# A minibinder on the strands and helix of an ASCH domain

The surface that this binder covered, on an ASCH domain-containing protein from Sphingobacterium, consisted of several strands, an adjoining helix and their bordering loops. The 65-residue minibinder set its first helix against the target's helix, its fourth against the strands, and its third across both.

Target sequence: MEHINFSKNWNNKLDCEAFTTLRMPNERYKTGQVFEITLNEESKGCATLVAIKYINLEDITEYIARLDTGCSAEDCKNLIRDIYPKADFTQQRLAYLLFVKSKDN

Starting binder: MTFEEIKAFFEMHIASVKDLKKKAGFKKALEKAVKEKTTAQSLQNLAIAADFDVPIEEINREANQ

Folding the sequences together gives this model.
């Protein structure tokens, strides 16, 4: 089973039925795929990857940032730059992932 | 986020939508959510679905399986 780890429960989103995350693109992200969700390696259950969008860092809006991290758009962009300090976001898009928790898993 | 905070951000999103059919659909969905006094979680799900241009039924189907 694929898994995806979070270092912090930003905006308490992992307690919600649907939540998002912004990641570097990866071939393992496929819609319909079930992931084990972990917070600091502790399982928070499973969720299905329902949708993927590819967006530029500069296109992160206040709306996206507040839903994803609880931060302002600028703070959210800076968090991402800190996570990926060597990335050139004028050339590299982010994978914007939508997960929905499954009751039956 | 509180219901009112999510509502304010969804209204801002709707204002930025250029496709008139989508804009009208989102506005109607928000008005229905407010009228029905839905939960903050339900409104957040609607806002996320709108952001991804995914039918809310897709989120509801996964959550209710």
């Amino acid at each position: 089973m694929e898994h995806i780890n979070f270092s912090k429960n930003w905006n308490n989103k992992l307690d919600c039925e649907a939540f998002t995350t912004l990641r570097m693109p990866n071939e393992r992200y496929k819609t319909g795929q079930v992931f084990e969700i972990t917070l600091n390696e502790e399982s928070k259950g499973c969720a299905t990857l329902v949708a993927i969008k590819y967006i530029n860092l500069e296109d992160i809006t206040e709306y996206i940032a507040r839903l994803d991290t609880g931060c302002s758009a600028e703070d959210c962009k800076n968090l991402i730059r800190d996570i990926y300090p060597k990335a050139d976001f004028t050339q590299q898009r982010l994978a914007y992932l939508l997960f929905v928790k499954s009751k039956d898993n | 986020m509180t219901f009112e905070e999510i509502k304010a951000f969804f209204e801002m999103h709707i204002a930025s939508v250029k496709d008139l059919k989508k804009k009208a659909g989102f506005k109607k969905a928000l008005e229905k959510a407010v009228k029905e006094k839905t939960t903050a979680q339900s409104l957040q799900n609607l806002a996320i679905a709108a952001d991804f241009d995914v039918p809310i039924e897709e989120i509801n189907r996964e959550a209710n399986q």

Every structure and binding outcome described here was computed rather than measured. Each candidate was made from the running best, initially the starting binder, and compared with it.

## The two flanks of the interface

The first candidate carried E62I in helix 4, where the binder's Glu62 had hydrogen-bonded to target Thr48 and rested against Val100. For this substitution, predicted binding was higher, and the candidate became the running best. Ile62 gave up the hydrogen bond and touched target Val50 and Val100, suggesting that these valines preferred a nonpolar neighbour.

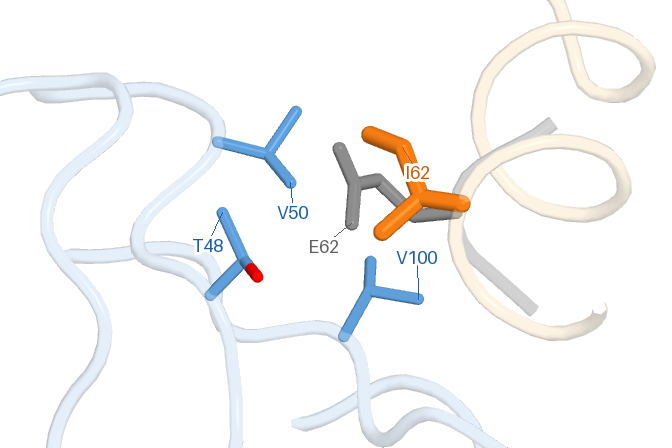
E62I beside target Thr48, Val50 and Val100, with the old side chain gray, the new one orange and target residues blue. Throughout, dashed lines are the polar contacts of just the one model drawn; the text goes by what most predictions agree on, which may be fewer bonds.

The next candidate paired F9S with I62W. Binder Phe9, in helix 1, had lain against target Glu62, Tyr63 and Arg66, and Ile62 against the two valines. Of the two designs, the better predicted binder was the running best. Ser9 reached only target Tyr63, while Trp62 kept both valines and added Thr48. Lost packing or excess bulk could have been responsible.

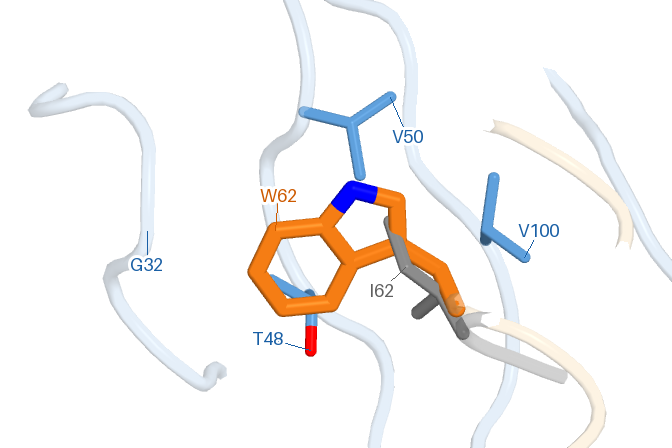
I62W with target Gly32, Thr48, Val50 and Val100.

F9L alone replaced the same ring beside the target's helix. The computed verdict was stabilizing for binding, and the substitution was kept. Leu9 retained target Tyr63 and Arg66 but not Glu62. Leucine may have fitted more easily than phenylalanine while offering nonpolar surface that serine lacked.

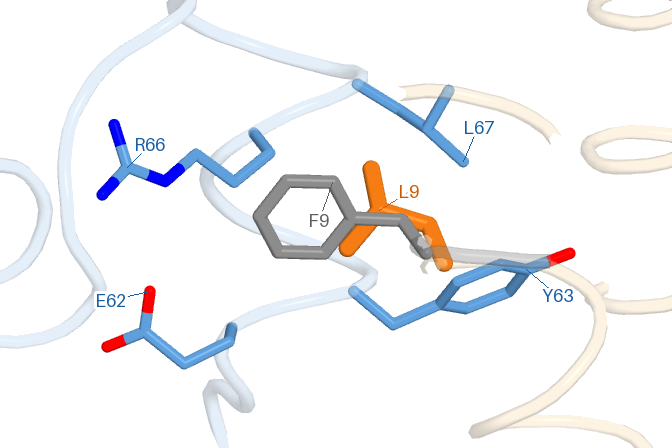
F9L with target Glu62, Tyr63, Arg66 and Leu67.

I59E put a carboxylate in helix 4, where binder Ile59 had touched target Val100. The predicted binding call was a large loss. Glu59 found no steady partner, and helix 3 shifted its contacts, with binder Ile48 leaving target Leu98. A charge was probably poorly tolerated beside this nonpolar patch.

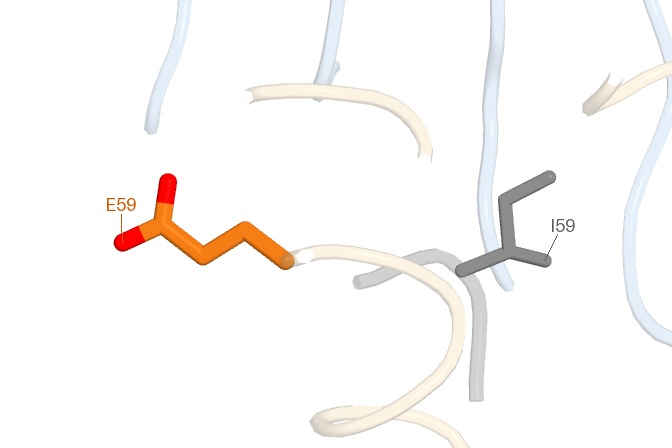
I59E, with the old binder laid onto the new pose and no target residue close enough to draw.

## The end of helix 3

D51H replaced binder Asp51, which had formed a backbone hydrogen bond and a salt bridge with target Lys53, hydrogen-bonded to Tyr96, and leaned on Tyr63 and Tyr96. Bearing this substitution, the binder was predicted to bind far less strongly. His51 kept the backbone bond and touched target Tyr63, Ile64 and Tyr96. It may have buried a bulky polar ring without the side-chain bonds that had compensated for burying aspartate.

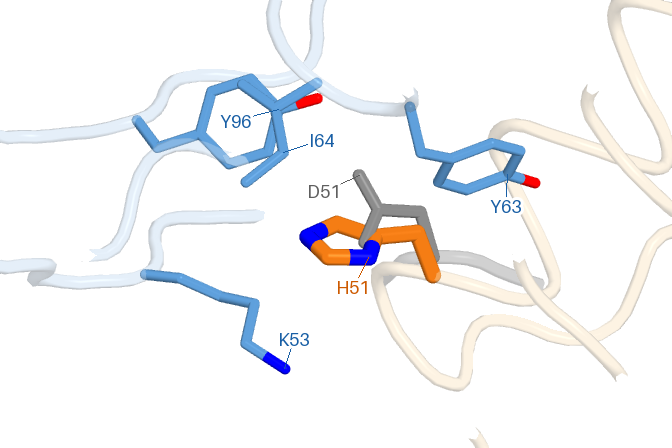
D51H with target Lys53, Tyr63, Ile64 and Tyr96.

A50M enlarged the neighbouring binder residue, Ala50, which had only grazed target Tyr63. Grafting it onto the running best greatly loosened the modelled grip. The complex could not be placed with confidence, so no new contacts could be read, and crowding by the longer side chain remained a guess.

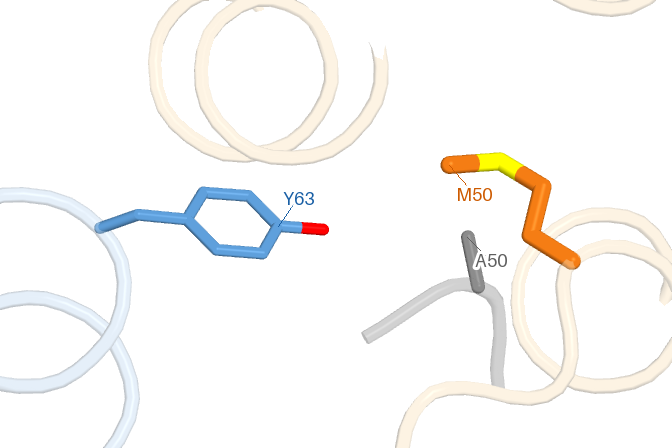
A50M near target Tyr63, with the variant laid onto the earlier design's pose.

## The chain ends and helix 4

Q65D altered the binder's last residue, which had brushed target Ser102 and Lys103. For Q65D, predicted binding was lower. Asp65 made only glancing contact with Lys103, and binder Asp51 no longer nestled against target Tyr96. These small changes did not clearly explain the result.

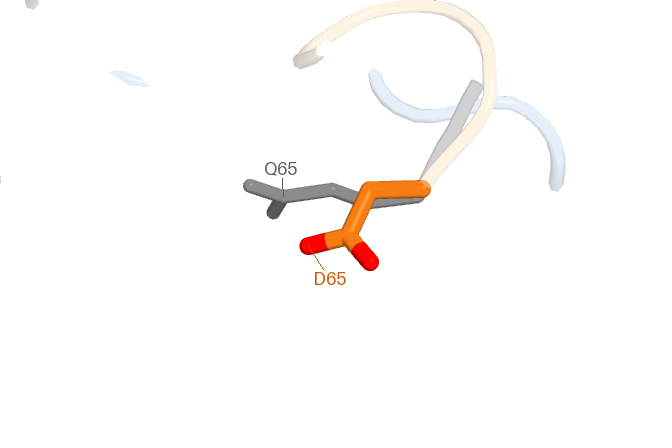
Q65D, with no target residue close enough to draw.

At the other end, M1F replaced binder Met1, which had rested on target Asn11 and Leu67. Between this candidate and the running best, the prediction favored the running best. Phe1 kept both partners, but binder Gln44 left target Leu67 and binder Asp51 lost its salt bridge. The rigid ring may have nudged helix 3 out of place.

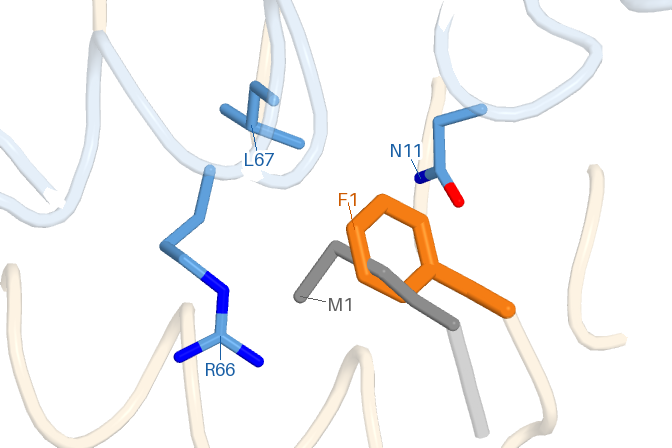
M1F with target Asn11, Arg66 and Leu67.

I59F and I62S together changed both binder isoleucines that had covered target Val100. The pair was computed to be strongly destabilizing for binding. Phe59 touched target Ala18 and Val100, Ser62 made no lasting contact, and helix 3 lost interactions with target Glu17, Lys53 and Leu98. Either the larger ring or the missing nonpolar side chain could have unsettled the fit.

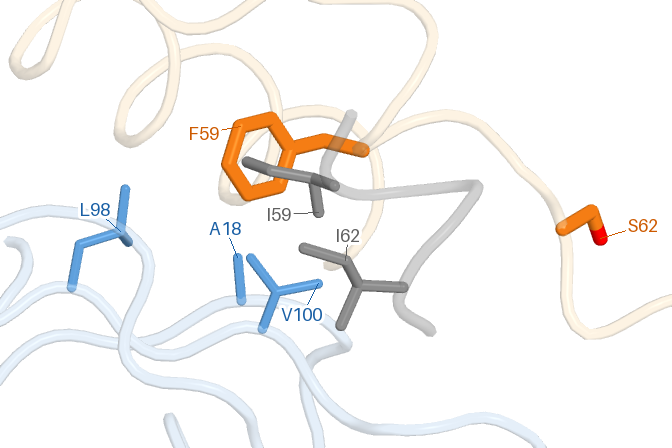
I59F and I62S with target Ala18, Leu98 and Val100, the old binder laid onto the new pose.

M1L put a branched side chain where binder Met1 had met target Asn11 and Leu67. The call on predicted binding was a loss. Yet Leu1 kept both partners, reached target Arg66 and added a backbone hydrogen bond to Asn11. The contacts did not account for this, although methionine's flexibility may have suited the site better than either replacement.

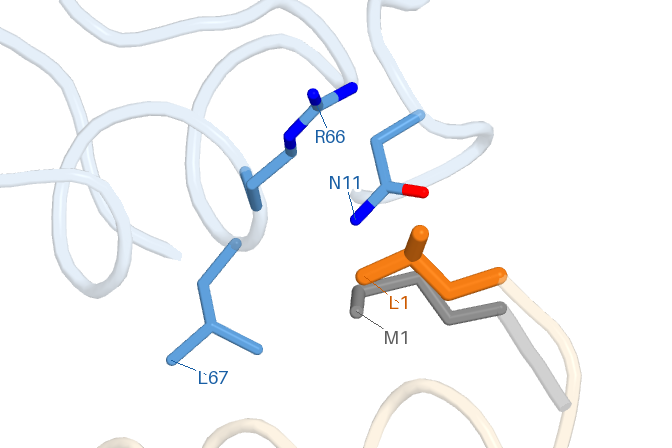
M1L with target Asn11, Arg66 and Leu67.

## The centre of the interface

I48L moved the branch point of binder Ile48, which had sat against target Ala18 and Leu98. With this substitution, the binder was predicted to bind far more strongly, and it became the running best. Leu48 kept those partners and added target Phe19, Thr20 and Leu67. Binder Gln41 and Gln44 gained hydrogen bonds to the target backbone at Glu17 and Ala18, respectively. Branching farther from the main chain probably let leucine fill the space between strands and helix.

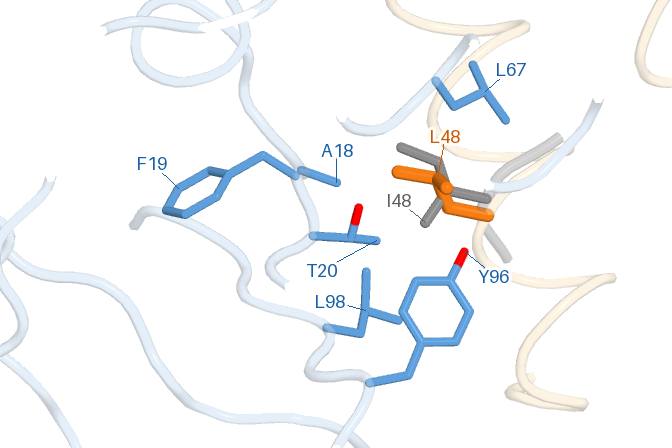
I48L among target Ala18, Phe19, Thr20, Leu67, Tyr96 and Leu98.

A50S and D51I came together. Binder Ala50 had no steady contact by then, while Asp51 still engaged target Lys53, Tyr63 and Tyr96. Adding the pair improved the predicted grip, and both were carried forward. Ser50 stayed clear of the target. Ile51 kept the backbone bond to Lys53 and the contact with Tyr63, but lost the salt bridge and Tyr96.

Meanwhile binder Met12 settled against target Tyr63, and binder His13 and Ser16 hydrogen-bonded to it. Closer enclosure of this tyrosine may have outweighed the losses, though neither substitution could be credited alone.

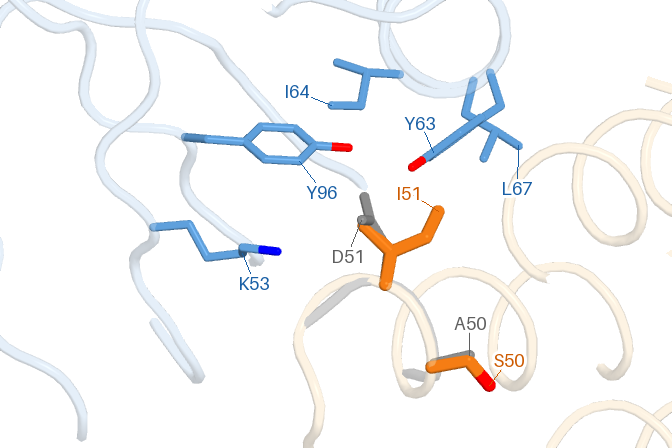
A50S and D51I with target Lys53, Tyr63, Ile64, Leu67 and Tyr96.

F52L shrank binder Phe52, which had spanned target Thr20, Ala51 to Lys53, and Tyr96 to Leu98. For F52L, predicted binding was about steady, and Phe52 stayed. Leu52 retained target Ala51, Lys53, Tyr96 and Leu98, while binder Leu48 and Ile51 picked up target Phe19 and Tyr96, respectively, perhaps compensating for the missing ring.

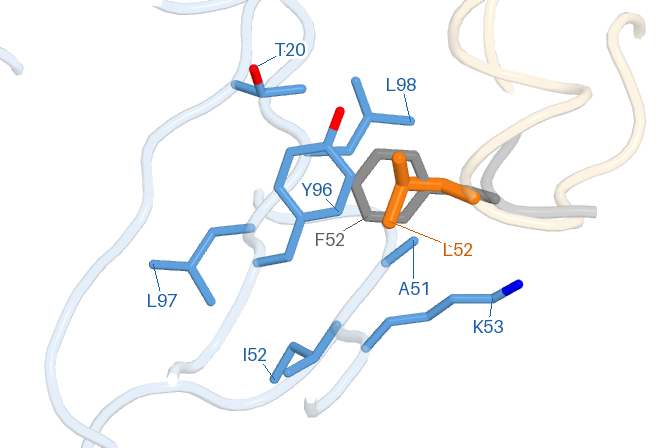
F52L with target Thr20, Ala51 to Lys53, and Tyr96 to Leu98.

## The rim and the strands

Q65R returned to the binder's last residue, whose backbone now hydrogen-bonded to that of target Lys103 and Asp104. Neither candidate nor running best was clearly the better predicted binder, so Gln65 remained. Arg65 merely skimmed target Ser102 and Asp104, suggesting that the terminal hydrogen bonds contributed little.

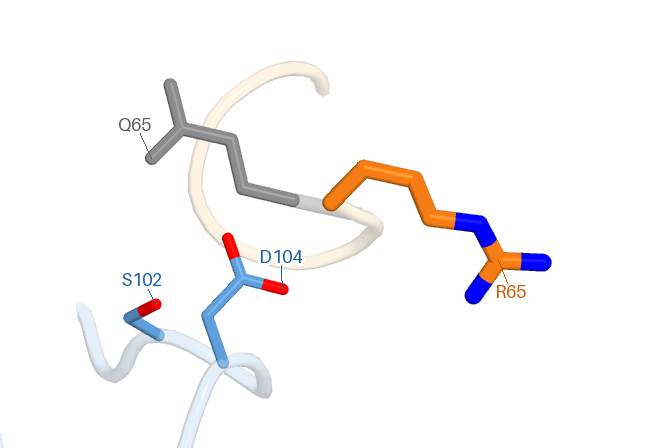
Q65R with target Ser102 and Asp104.

Q44H replaced binder Gln44, which had hydrogen-bonded to the backbone of target Ala18. The computed verdict was roughly neutral for binding, and the substitution was not kept. His44 lay against target Cys16 instead, apparently an even exchange.

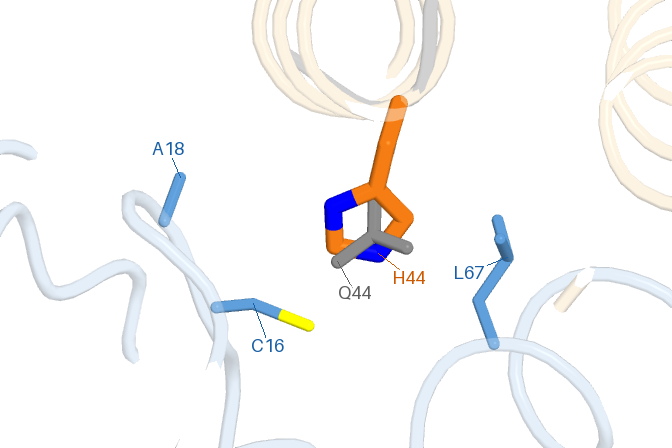
Q44H with target Cys16, Ala18 and Leu67.

I51E and I62K introduced two charges. Binder Ile51 had contacted target Lys53 and Tyr63, and binder Ile62 had touched target Thr48 and Val100. The predicted binding call was a large loss. Glu51 restored the salt bridge to Lys53, and Lys62 lay along target Val50 and Val100, but binder Met12, His13 and Ser16 lost the interactions they had gained with Tyr63. That loss, or a charge beside the valines, may have been the cause.

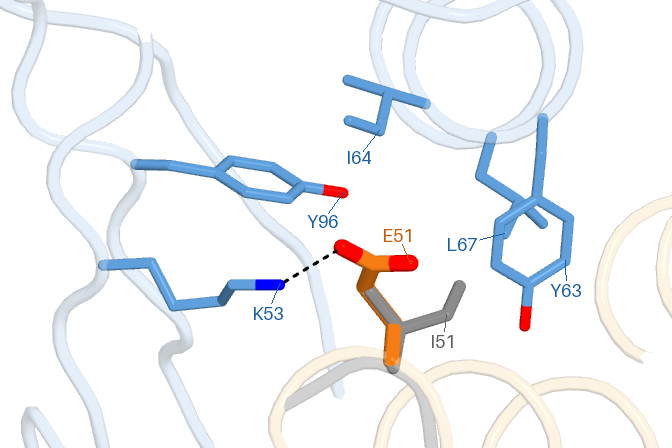
I51E with target Lys53, Tyr63, Ile64, Leu67 and Tyr96.

## The interface as a whole

The best design overall combined F9L, I48L, A50S, D51I and E62I. It ranked far above the starting binder in predicted binding, and its interface was modelled with confidence.

Final binder: MTFEEIKALFEMHIASVKDLKKKAGFKKALEKAVKEKTTAQSLQNLALASIFDVPIEEINRIANQ

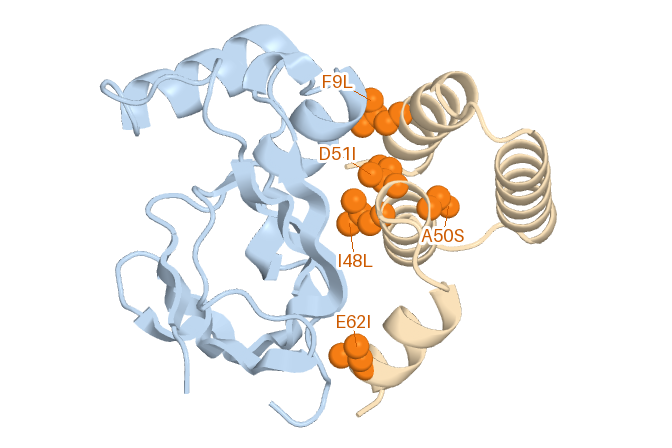
The final complex, with the target pale blue, the binder pale orange and side chains that differ from the start as orange spheres.

The predictions favored nonpolar side chains of moderate size and closely matched shape. At the centre, binder Leu48 bridged the target's strands and helix, beside a position 52 that accepted phenylalanine or leucine. On one flank, binder Ile59 and Ile62 covered target Val100. On the other, binder Leu9, Met12 and Ile51 surrounded target Tyr63, with hydrogen bonds from binder His13 and Ser16, although Ile51 was tested only alongside Ser50.

The rim tolerated histidine at binder position 44 and arginine at 65. The predictions disfavored glutamate at 59, histidine at 51, methionine at 50, aspartate at 65, either replacement of Met1, and every paired substitution that removed Ile62. A salt bridge to target Lys53 appeared dispensable when the nonpolar surfaces fitted well.